Tuning a minibinder against an RNA pseudouridine synthase

The target, an RNA pseudouridine synthase from Alcanivoracaceae: MTALNLIAEQPDFVVLDKPAGVSVHSEDGAGVVAQLSALRDEPLWLVHRLDRDTSGALLLARNREAAAALGTLFAARQVTKFYLGISTRRPQKKTGLITGDMQRSRDGNWRLAREQTRPALTSFVSAAAGDGLRAVLMRPWTGRTHQLRVAMKALGAPLLGDSRYGGAASDRLHLHAWALSFVWQGTARCFQAPLPDAGAFRHPVMCAQAAAWWPPEQIVMPAPSPAQLARIGADQEDC

The starting binder, 66 residues long: MIELRNESEEFYERLDEILEKLGITEKEWKKFLRLAGGQLRYFSEDDILAYVEFIFRNFGDDYSDR

The site is mostly loop, taking in target His25 to Glu27 and Asp41 to Arg49, with helical patches at Val33 to Ala38 and Arg64 to Gly71. The binder meets it with its second and third helices and the loop between them. All structures and binding effects here are computed and may be mistaken. Each round makes replacements in the best design so far and is compared with it.

1. What would you expect Q39E with N58M to do to binding? Result: probably strengthen it greatly, and both replacements are carried forward. In the binder's second helix, Gln39 hydrogen-bonds to the backbone of target Leu44, whereas Glu39 bonds to target His25 and adds Ala34 to its Val33 contact. In the third helix, Met58 reaches target Gly71, where Asn58 has no lasting partner. Binder Tyr63 also gains a bond to target His25, so the benefit may have several sources.

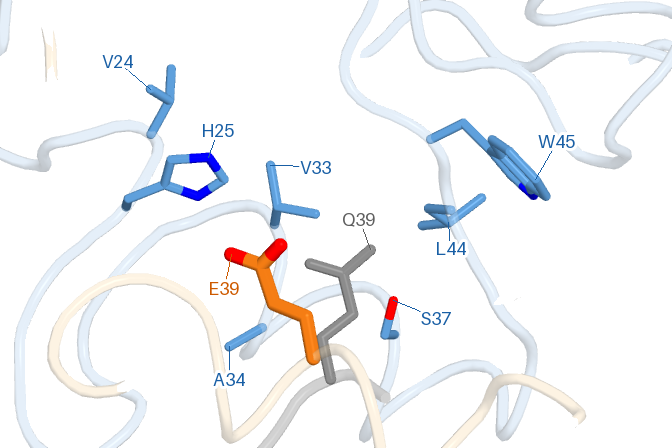
Q39E near target His25, Val33, Ala34 and Leu44, with the old side chain gray, the new one orange and target residues blue. Here and below, any dashes link polar atoms that lie close in one sampled model; the text counts only contacts that most of the models share.

2. Does F43I with Y51T weaken binding? Result: yes, severely, by prediction. The binder's loop residue Phe43 and third-helix Tyr51 both lie against target Trp45, and Tyr51 hydrogen-bonds to the backbone of target Leu46. The variant cannot be placed reliably, perhaps because two smaller, branched side chains leave that tryptophan poorly covered.

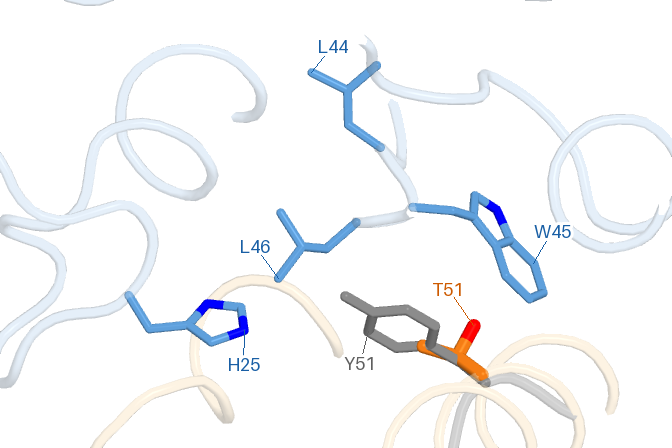
Y51T, laid onto the earlier design's pose, near target Trp45 and Leu46.

3. Should F43W with F54M be considered a gain-of-binding variant? Result: no, it is predicted to lose a great deal. Binder Trp43 adds target Leu44 to its neighbours, but third-helix Met54 keeps only Ala67 of the ring's target partners Val47, Ala67 and Gly71. Binder Tyr42 leaves target Ser37 and Ala38, and binder Leu35 loses its backbone bond to target Ser26. The bulkier tryptophan may displace the second helix.

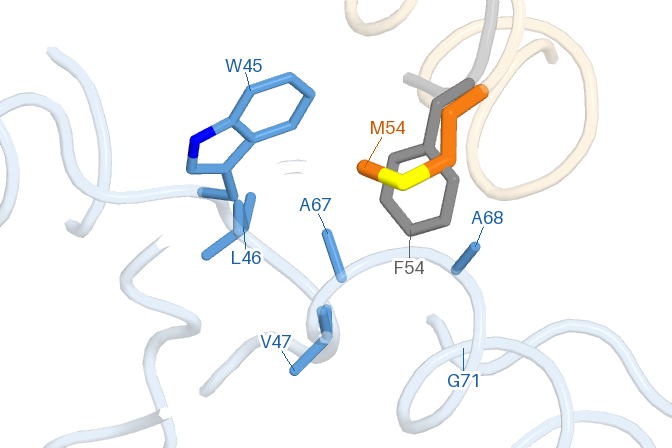
F54M near target Val47, Ala67 and Gly71.

4. Is the variant with F54L and Y63Q the better binder here? Result: no, it is predicted to be far worse. The third helix gives up two rings, Phe54 on the target's nonpolar patch and Tyr63 at target His25. No dependable arrangement emerges, so the contacts cannot say which loss matters.

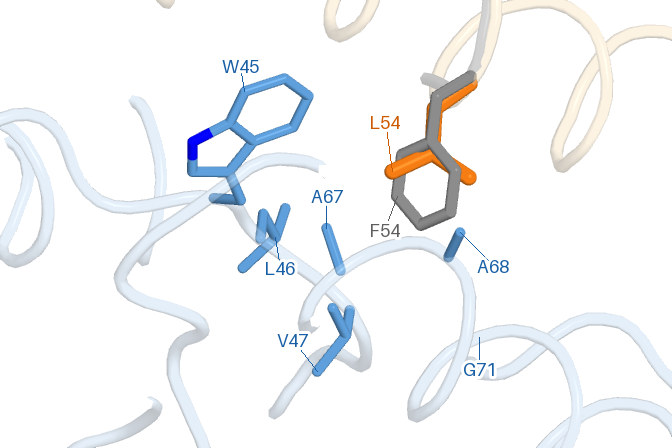
F54L, laid onto the earlier design's pose, near target Val47, Ala67 and Gly71.

5. Can A50S with F59D be regarded as beneficial for engaging the target? Result: no, it is modelled as highly detrimental. In the binder's third helix, Ser50 keeps alanine's contacts with target Trp45 and Arg64. Phe59 spans target Leu46 to Arg49, but Asp59 holds only Arg49, through a salt bridge, and sits near the like-charged target Asp238. Binder Tyr51 also loses its hydrogen bond. An ion pair seems a poor trade for broad nonpolar cover.

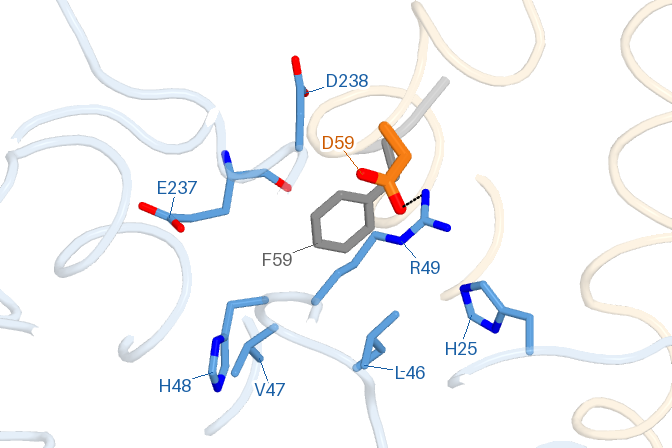
F59D near target Leu46, Val47, His48, Arg49 and Asp238.

6. How would you expect F54M with D61E to affect binding, if at all? Result: probably weaken it. Binder Met54 meets target Trp45 and Ala67 but gives up Val47 and Gly71, and binder Met58 takes up the Val47 contact. Position 61, also in the third helix, merely grazes the target, at Gln236 before and Arg104 after. Binder Leu35 stops resting against target Ser26, but no single cause stands out.

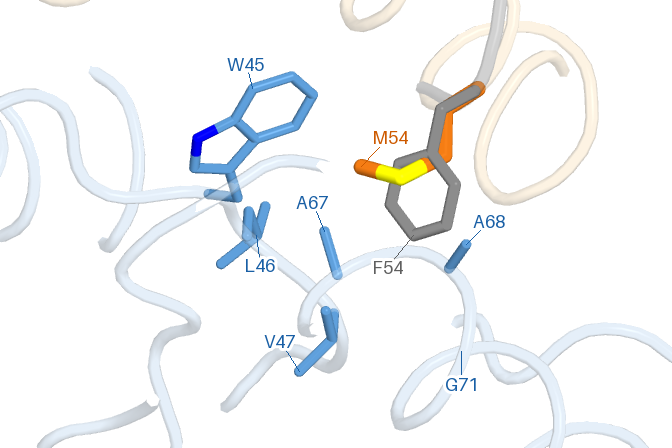
F54M near target Trp45, Val47, Ala67 and Gly71.

7. Does A36G with Y63F weaken binding? Result: yes, the prediction is that it does. Both binder positions touch target His25. In the second helix, Gly36 lacks the methyl group that lets alanine reach it, while Phe63 lies against it without a hydroxyl for hydrogen bonding. A new backbone bond from binder Asp46 to target Arg64 apparently does not compensate.

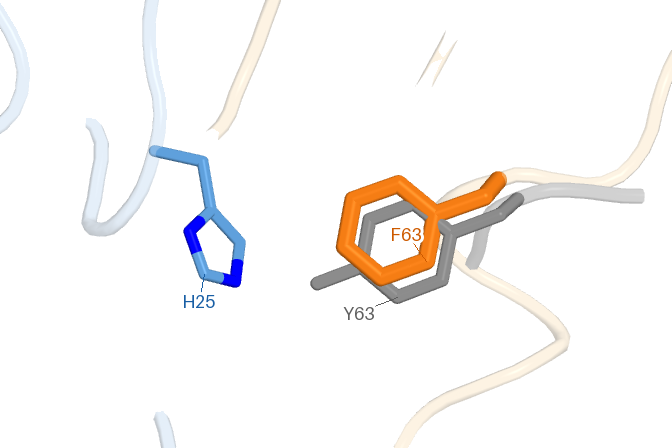
Y63F beside target His25.

8. Should D46S with M58E count as gaining binding? Result: no, the computed loss is large. In the binder's third helix, Ser46 hydrogen-bonds to target Arg64, which Asp46 only brushes. However, Glu58 loses methionine's contact with target Gly71, and binder Ala36 leaves target His25. A carboxylate may be unwelcome beside this nonpolar patch.

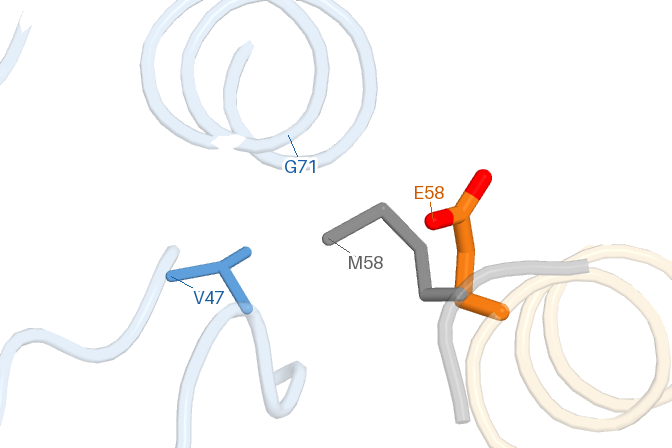
M58E near target Val47 and Gly71.

9. Is the variant with F43I and F54Y predicted to bind better? Result: no, the prediction is far worse. Binder position 43 loses its ring against target Pro43 and Trp45, and position 54 brings a hydroxyl to a nonpolar surface. The model finds no convincing placement, as in round 2, which casts suspicion on the shared F43I without isolating it.

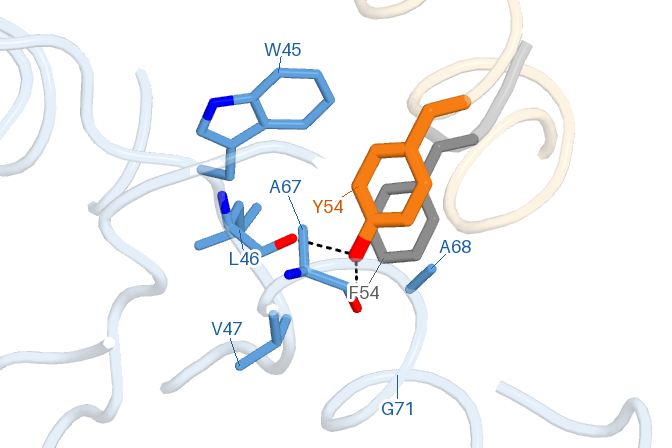
F54Y near target Val47, Ala67 and Gly71.

10. Can L35I with Y51F be regarded as helpful? Result: no, it is predicted to be very harmful, and its position on the target is uncertain. Isoleucine branches close to the binder's second-helix backbone, just where Leu35 bonds to target Ser26. Phe51 keeps a ring but lacks the hydroxyl that presumably bonds to the backbone of target Leu46. Either small change could be responsible.

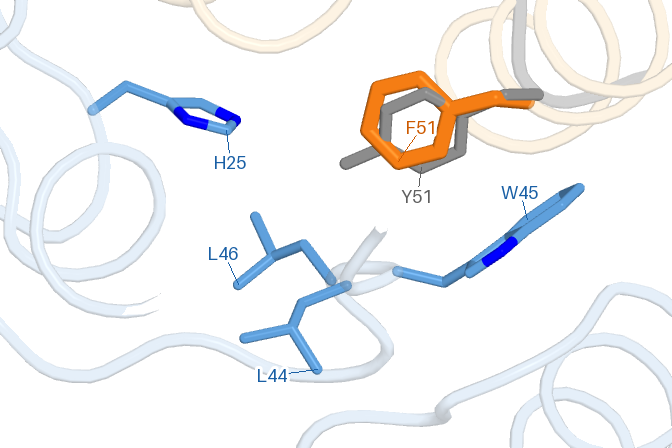
Y51F, laid onto the earlier design's pose, near target Trp45 and Leu46.

11. What should A36K with F54T do to the strength of binding? Result: probably reduce it. Binder Lys36 bonds to the backbone of target Val24 in place of alanine's His25 contact, and Thr54 seems too short to reach the target. Binder Glu39 and Tyr63 both lose their bonds to target His25, suggesting that lysine disturbs that corner.

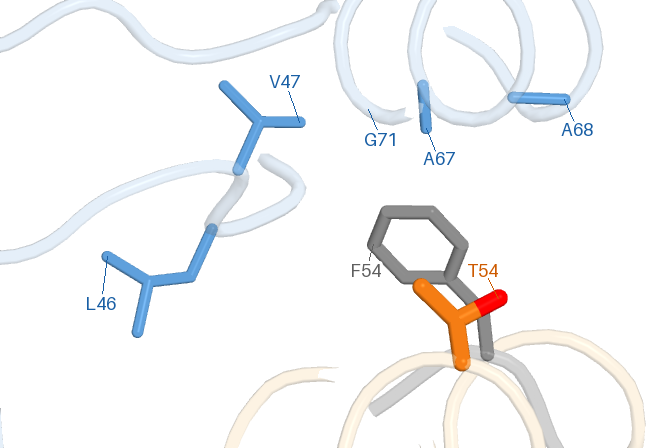
F54T near target Val47, Ala67 and Gly71.

12. Does D46Q with F59M weaken binding? Result: yes, it is expected to. Binder Gln46, like aspartate, only skims target Arg64. Met59 retains target Leu46, Val47 and His48 but misses Arg49, and binder Leu35 loses contact with target Ser26. A flexible chain may cover this stretch less fully than a flat ring.

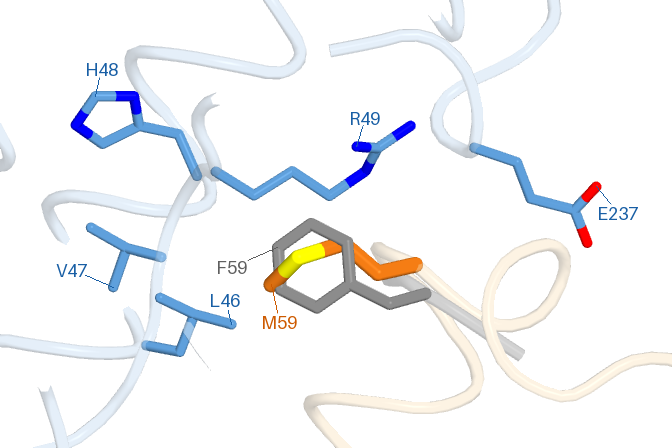
F59M near target Leu46, Val47, His48 and Arg49.

13. Should E39V with D62M be considered a gain-of-binding variant? Result: no, it loses binding in the model. Binder Val39 still touches target Val33 and Ala34 but cannot hydrogen-bond to His25. In the third helix, Met62 stays against target Arg49 without aspartate's salt bridge. Those polar links appear to outweigh both the relief from repulsion with target Asp238 and a new bond from binder Tyr51 to target His25.

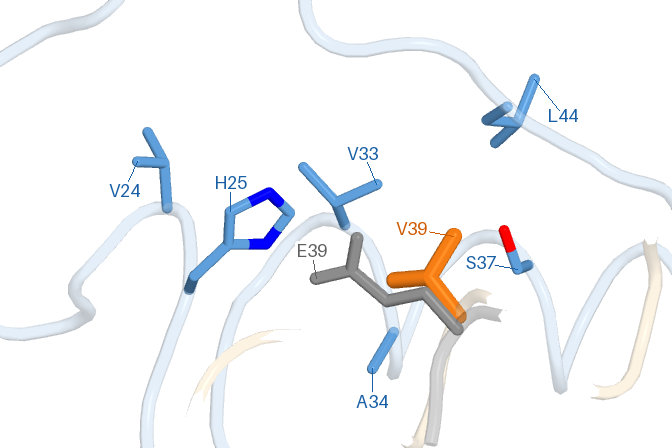
E39V near target His25, Val33 and Ala34.

14. Is the variant with R34K and Y51M the better binder? Result: no, it is computed to be much worse, with no trustworthy placement. Lysine keeps the charge that second-helix Arg34 uses to pair with target Glu27, while Met51 has neither ring nor hydroxyl. Rounds 2 and 10 also replace binder Tyr51 and end this way, which points to the tyrosine, though it is never changed alone.

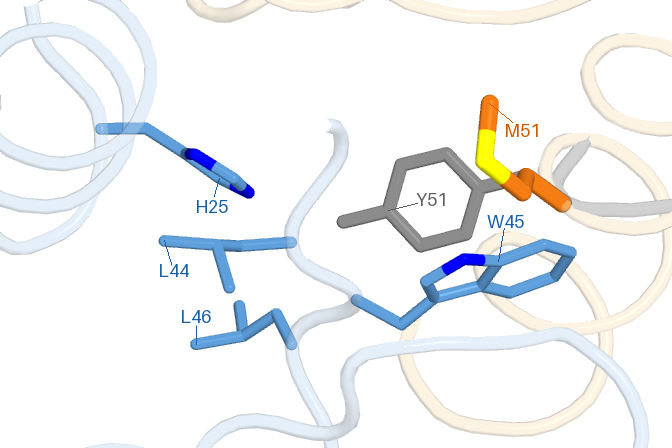
Y51M, laid onto the earlier design's pose, near target Trp45 and Leu46.

15. Can F59N with D61H be regarded as beneficial? Result: no, it is predicted to be strongly detrimental, and the binding arrangement is unresolved. Binder Asp61 has little contact to lose. The likelier cause is small, polar Asn59 replacing the ring across target Leu46 to Arg49, in line with rounds 5 and 12.

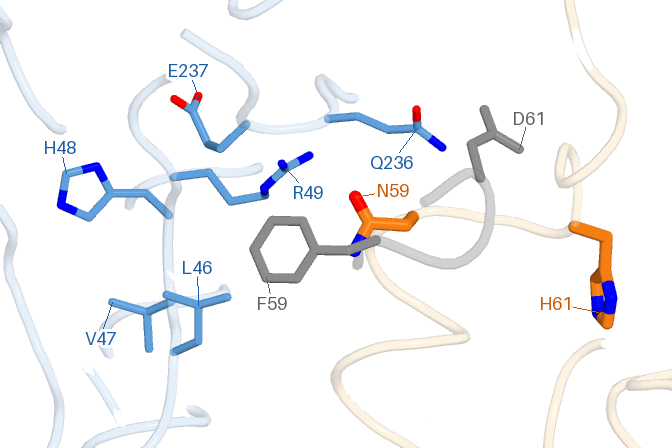
F59N and D61H, laid onto the earlier design's pose, near target Leu46 to Arg49 and Gln236.

16. What would you expect G38P with F54M to do to binding? Result: probably strengthen it, and both replacements are kept. In the binder's second helix, Pro38 lightly touches target Ser26 and Ala34, where glycine has no regular partner, and binder Leu35 gains target His25. Met54 meets target Trp45 and Ala67, just as in round 6, where predicted binding falls. Its companion replacement therefore seems to matter. Proline may stiffen the backbone usefully, but the contacts do not settle this.

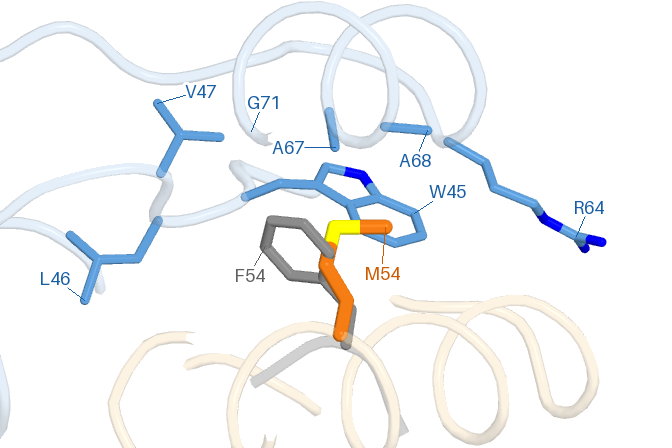
F54M near target Trp45, Val47, Ala67 and Gly71.

The best design overall comes from round 16 and carries G38P, Q39E, F54M and N58M. Its interface is modelled with confidence, and it is predicted to bind far better than the start.

Its sequence: MIELRNESEEFYERLDEILEKLGITEKEWKKFLRLAGPELRYFSEDDILAYVEMIFRMFGDDYSDR

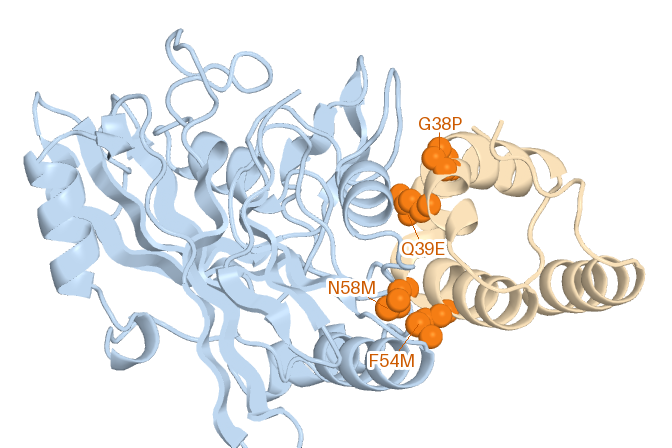
The whole final complex, with the target pale blue, the binder pale orange and side chains that differ from the start as orange spheres.

What does this target want? Replacements come in pairs throughout, so each preference is an inference. The predictions favor aromatic cover of the target loop from Pro43 to Arg49, supplied by binder Phe43, Tyr51 and Phe59, with Tyr51 bonding to the target backbone and binder Tyr42 alongside. Around target His25 and Ser26, they favor hydrogen-bonding partners at binder Glu39 and Tyr63, together with Leu35 and a small Ala36. Binder Arg34, Asp47 and Asp62 supply salt bridges to target Glu27, Arg64 and Arg49, respectively.

Facing target Ala67, the predictions favor a sizeable nonpolar residue at binder position 54, either phenylalanine or, when accompanied by Pro38, methionine. Methionine is also favored at binder position 58, although it has no steady contact in the final model. They argue against replacing binder Phe43 or Tyr51, putting small polar residues at 59 or an acid at 58, and giving up the hydrogen bonds to target His25.